# Minibinder mutations against ribosomal protein uL23

The target is large ribosomal subunit protein uL23 from an unclassified archaeon.

Target sequence: MKNYDVLINPLTTEKSVRLMETENKLTFIVAKNASKKMIKDAAETLFSLKVKKVNTHNNLGKKIAVVTLHPDFNAMDVATKLGII

Starting binder: SDEVEGAASMVLSVIGMDELSLEQKKELIRNVVEKYGLTQEPQRAARRALLEALREYPEALRLLEEVIREVKAEQ

All structures here, and all gains, losses and neutral effects, are computed rather than measured.

## The helices facing target Y4 and L46

The first mutant is V14→I/E27→R, and its predicted effect is strongly negative. In the starting binder, V14 on helix 1 rests against target L46, while E27 on helix 2 has no stable partner. The mutant cannot be placed reliably on the target. Crowding at 14 and charge reversal at 27 are both possible causes.

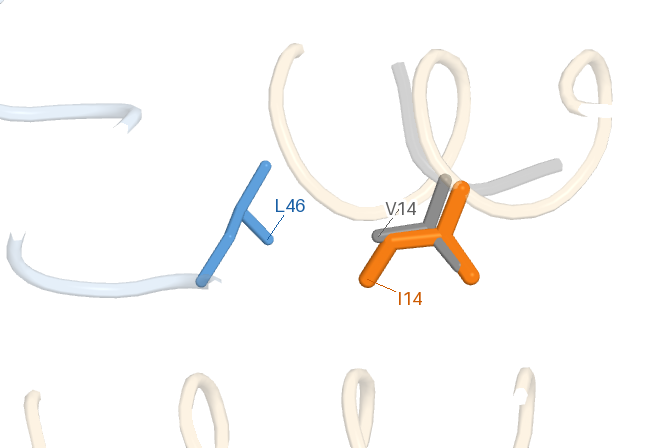
Binder V14→I beside target L46, with the old side chain in gray, the new one in orange and the target in blue. Here and below, any dashes link polar atoms that lie close in one sampled model; the description keeps to bonds found in a majority of the models.

With M10→H/N31→H/V32→T/A53→V, the modelled interface deteriorates sharply. Binder M10 originally lies against target D41, A42, T45 and L46, and binder N31 hydrogen-bonds to target S48 and the L46 backbone. Binder V32 and A53 only graze the target. No dependable binding mode remains, perhaps because histidine replaces neither a flexible nonpolar chain nor a small amide well.

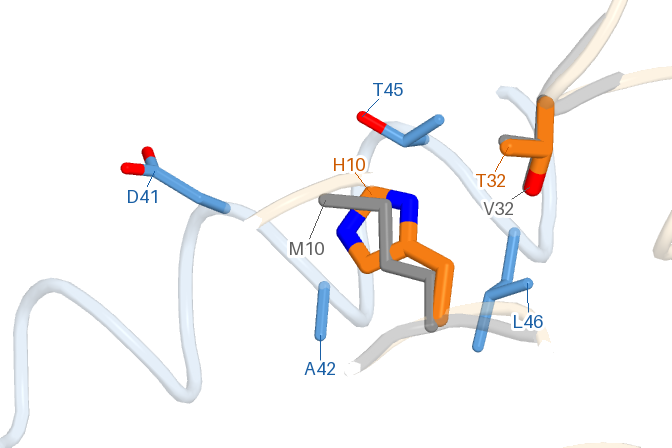
Binder M10→H and V32→T, overlaid on the earlier pose, with target D41, A42, T45 and L46.

S9→A, on helix 1, improves the modelled interface. Serine's hydrogen bond to the target Y4 backbone goes, but alanine still sits against Y4, and binder N31 gains packing with target L46. The bond may have been worth less than the cost of shielding a hydroxyl from water. This becomes the best design so far.

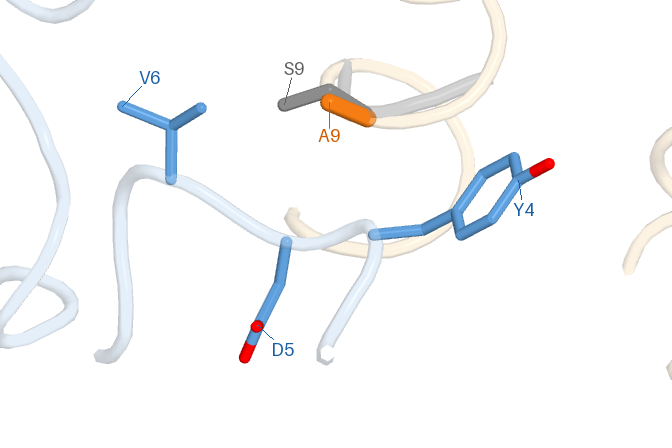
Binder S9→A with target Y4, D5 and V6.

The predicted effect of A9→I/S13→I/L20→V/N31→F is strongly negative, and the binder's placement becomes uncertain. Binder S13 had hydrogen-bonded to the backbone of target V6 and L7. Isoleucine has no hydroxyl to do so, and phenylalanine likewise lacks the amide of N31. Added bulk against target Y4 at position 9 may contribute, whereas binder L20 had only marginal contacts to lose.

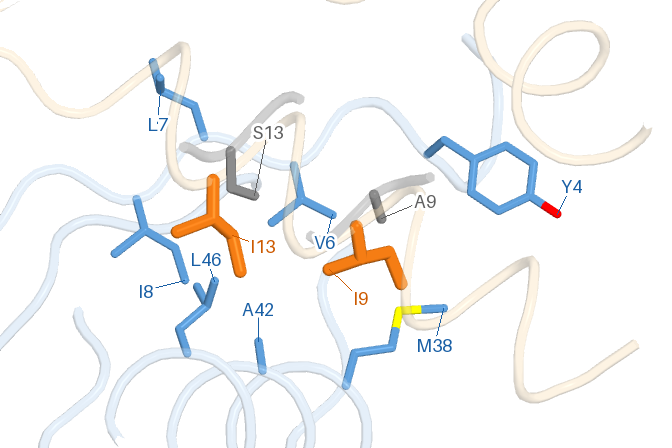
Binder S13→I and A9→I among target residues including Y4, V6, L7 and L46.

## The binder loops and the interface rim

D18→P, in the loop after helix 1, has a negative predicted effect. Neither residue holds a contact with the target, though binder N31 loses its packing against target L46. Proline may restrict the loop's shape, but the local contacts do not explain the result.

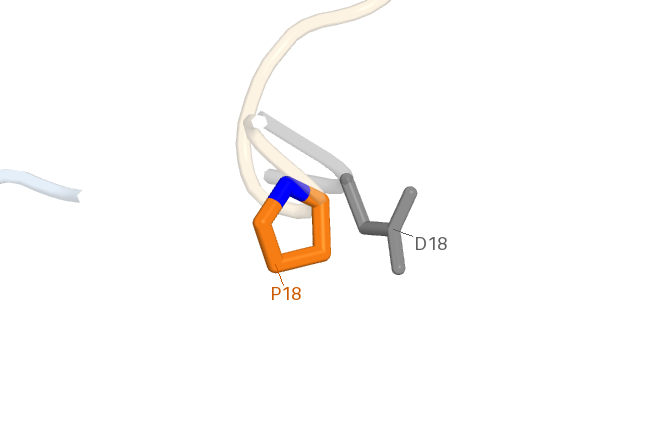
Binder D18→P, with no target residue near enough to show.

Under A8→F/M10→I/M17→W/L20→V, the modelled interface deteriorates greatly. Binder M17 touched target L7; tryptophan also reaches P10, F28, L46 and F47 and hydrogen-bonds to the L7 and I8 backbone. Binder F8 stays against target Y4, and V20 meets target L82. However, I10 misses target D41, binder Q24 loses its bond to the target L82 backbone, and binder N31 stops packing against target L46. A wider footprint at one position does not ensure a better overall fit.

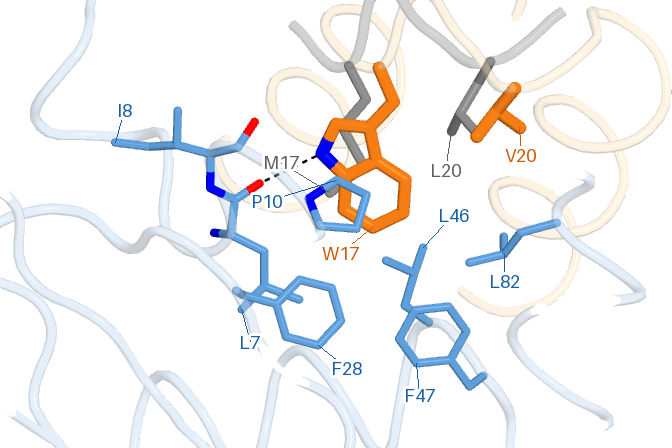
Binder M17→W and L20→V with target L7, I8, P10, F28, L46, F47 and L82.

D18→P/Q24→T has a positive predicted effect. On helix 2, T24 trades glutamine's backbone hydrogen bond to target L82 for packing against that residue, plausibly a good use of threonine's methyl group. Binder M17 gains target I8, while P18 still has no steady partner. Since proline alone was unfavorable, the gain points to Q24→T, at least alongside P18. Both mutations are carried forward.

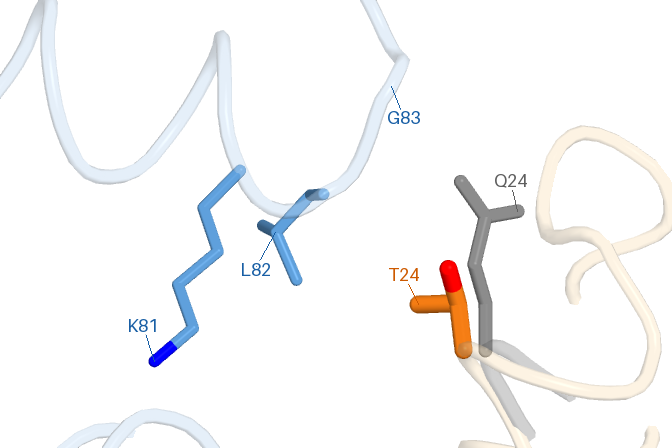
Binder Q24→T with target K81, L82 and G83.

Q40→S leaves the modelled interface about as good as before. This binder loop position makes no lasting target contact with either side chain. Binder M17 lets go of target I8, which suggests that contact matters little. The best design so far keeps Q40.

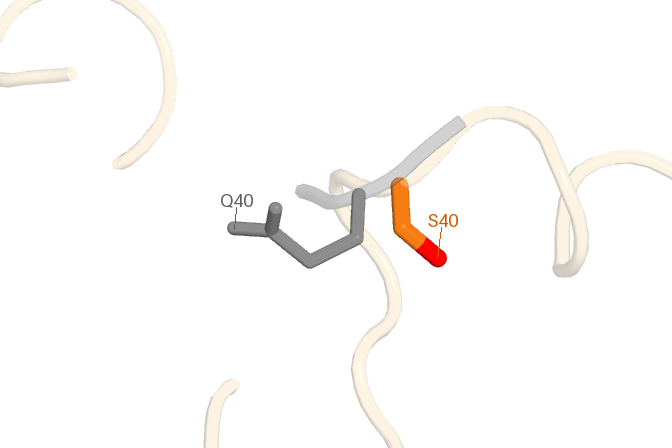
Binder Q40→S, with no target residue close enough to draw.

With G6→A/E19→R/T39→V/L51→E, the modelled interface improves. None of the new side chains steadily engages the target, and the former E19 only brushed target N9, P10 and I84. Binder P18 now meets target N9, while binder A9, M17 and T24 lose packing with target Y4, I8 and L82, respectively. These shifts do not explain the gain. It may be indirect, for instance through alanine steadying helix 1, but no mutation is isolated. All four enter the best design so far.

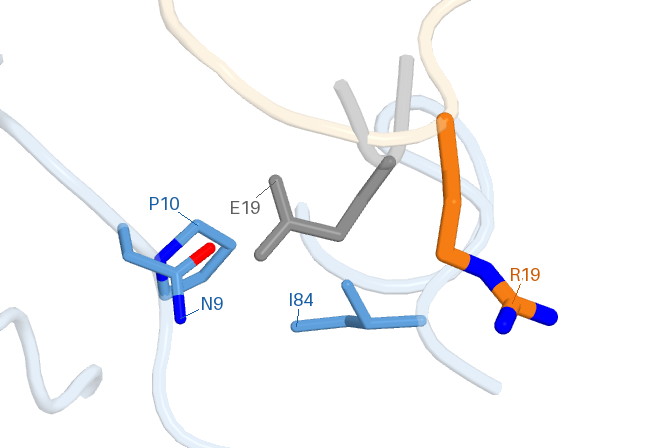
Binder E19→R near target N9, P10 and I84.

## The L46–F47 patch and the target's N-terminal segment

The predicted effect of P18→D/L28→A/Y57→D/L61→R is roughly neutral. On helix 2, L28 covered target L46 and F47, while alanine reaches only L46. Binder D18 merely skims target N9, and positions 57 and 61 have no firm contact before or after. New interactions may compensate: binder M17 reaches target F47, R19 hydrogen-bonds to target T12, and N31 bonds to the target T45 backbone. The mutations are not retained.

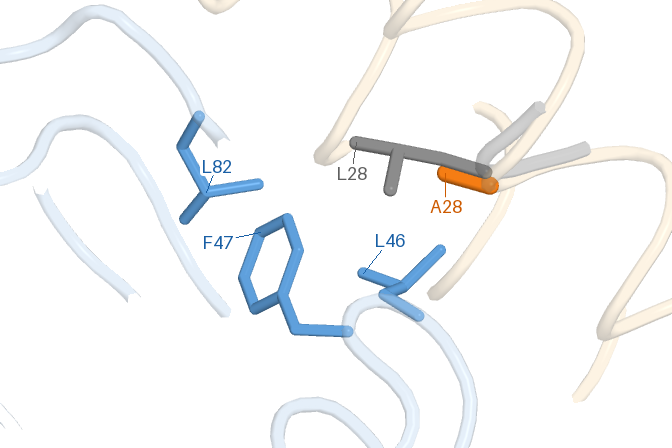
Binder L28→A with target L46, F47 and L82.

S13→N/V32→L makes the modelled interface deteriorate markedly. Asparagine keeps the bonds to the target V6 and L7 backbone but leans on D5 instead of L7, and binder L32 now presses against target T45. Binder L28 gains target L82, yet L12 loses target D5, and N31 touches target S48 without bonding to it. Either larger side chain could be nudging the helices out of position.

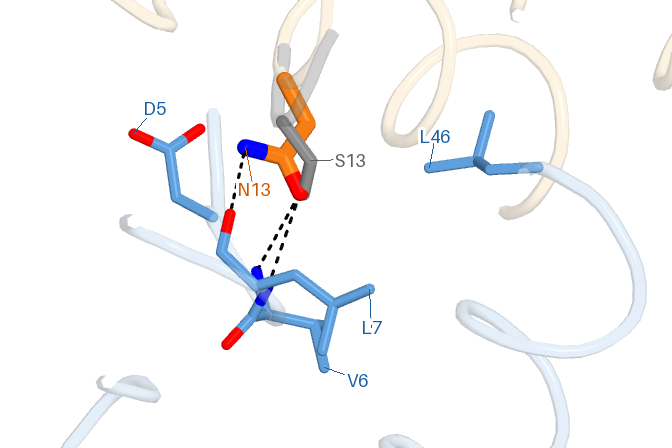
Binder S13→N with target D5, V6, L7 and L46.

For A9→W/M10→W, the predicted effect is strongly negative, and no trustworthy arrangement of the complex emerges. Binder A9 had lightly touched target Y4, D5 and V6, while M10 fitted against the target helix bearing A42 and L46. Adjacent indole rings probably need more room than this face of helix 1 has.

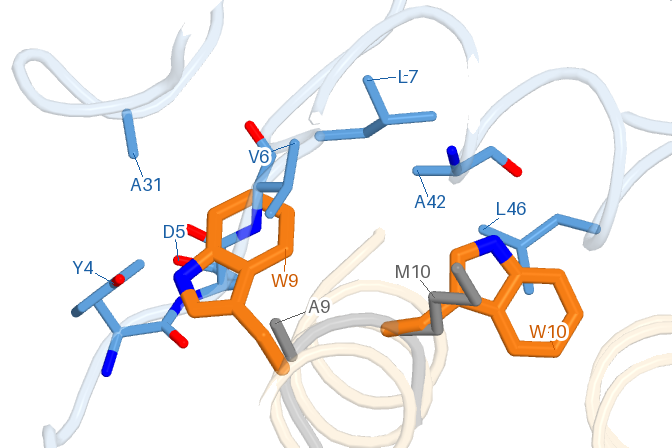
Binder A9→W and M10→W, overlaid on the earlier pose, with target residues including Y4, V6, A42 and L46.

The modelled interface deteriorates severely with L28→E. Leucine lay against target L46 and F47, and with glutamate the binder finds no well-defined position. Alanine was tolerated here, albeit alongside other mutations, so the likely problem is placing a charge against a hydrophobic patch, more than losing leucine's bulk.

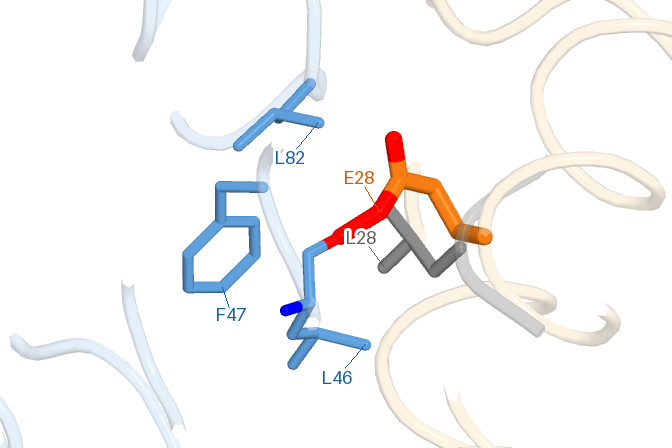
Binder L28→E with target L46, F47 and L82.

E5→I/A9→L/L12→I/L28→V has a large negative predicted effect, leaving the docking unresolved. Beforehand, binder E5 and A9 only skimmed the target, L12 lay against target D5, and L28 covered target L46 and F47. All the replacements are hydrophobic, so shape may be the issue: leucine enlarges position 9, and isoleucine and valine branch close to the backbone, which suits helices less well.

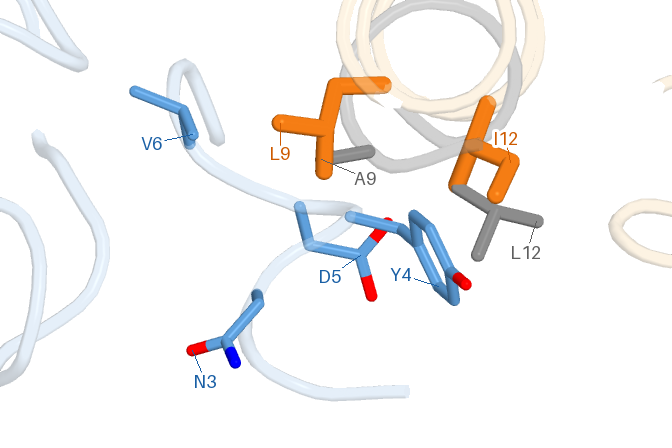
Binder A9→L and L12→I with target N3, Y4, D5 and V6.

With M10→E/L12→F/S13→A/N31→D, the modelled interface deteriorates heavily, and new contacts cannot be assigned reliably. The binder loses the hydroxyl that bonded to target V6 and L7 and gains a ring beside target D5. E10 would bring like charge near target D41, and the D31 side chain cannot donate a hydrogen bond to the target L46 backbone. Any of these could contribute.

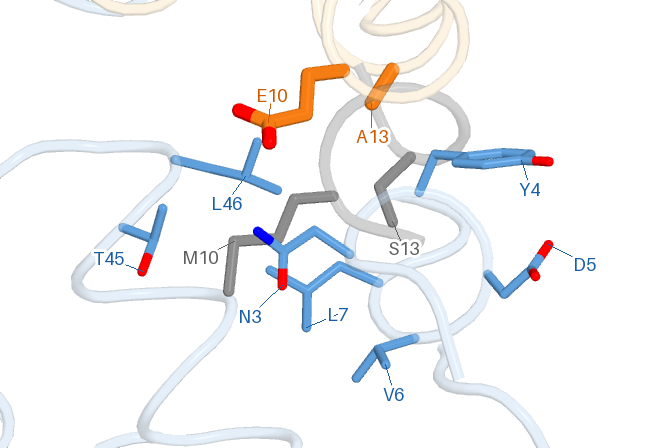
Binder S13→A and M10→E with target residues including V6, L7, T45 and L46.

## The loop facing target L7 and P10

The predicted effect of M17→R/R19→P is strongly negative. Binder M17 nestled against target L7 and P10, whereas arginine makes only glancing contacts, and position 19 remains unengaged. Binder A9 regains target Y4, but L12, P18 and L20 lose target D5, N9 and L82, respectively. A charge in nonpolar surroundings, or a loop stiffened by consecutive prolines, could be responsible.

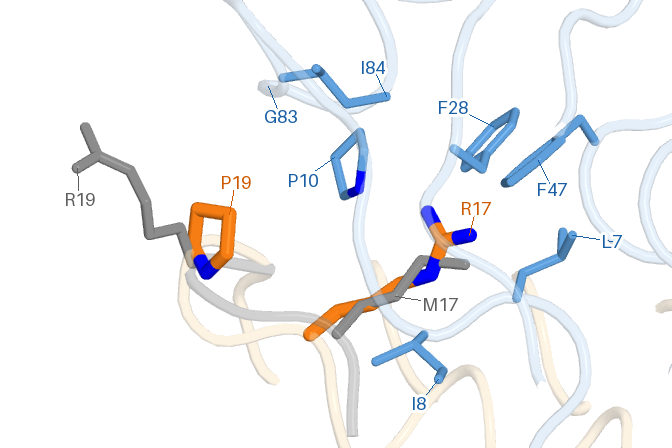
Binder M17→R and R19→P with target residues including L7, I8, P10, F28 and F47.

## What uL23 wants from a binder

The best design overall carries G6→A/S9→A/D18→P/E19→R/Q24→T/T39→V/L51→E. Its interface is modelled with confidence and is predicted to be far better than the starting one.

Final binder: SDEVEAAAAMVLSVIGMPRLSLETKKELIRNVVEKYGLVQEPQRAARRALEEALREYPEALRLLEEVIREVKAEQ

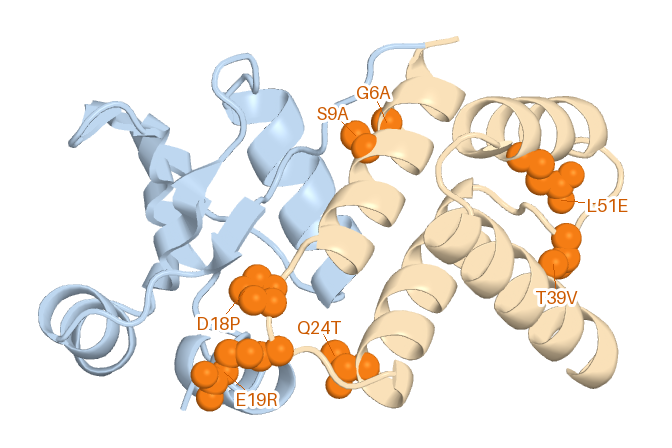
The final complex, with the target in pale blue, the binder in pale orange and side chains that differ from the start as orange spheres.

The predictions favor nonpolar binder side chains around target L46 and F47: methionine at 10, valine at 14 and leucine at 28, where alanine may also serve. Small polar residues flank them, with binder S13 bonding to the target V6 and L7 backbone and N31 to target S48 and the L46 backbone. In the binder loop, M17, P18 and L20 cover target L7, N9, P10 and L82. Binder L12 and K35 rest on target D5 and T45, and E27 forms a salt bridge with target K81. Alanine is favored at 9, as is threonine at 24 alongside P18.

The clearest thing to avoid is a negative charge at 28. The predictions also disfavor mutants with bulk at 9 or 13, a replacement for M10 or N31, or tryptophan or arginine at 17, although that evidence comes from combined mutations.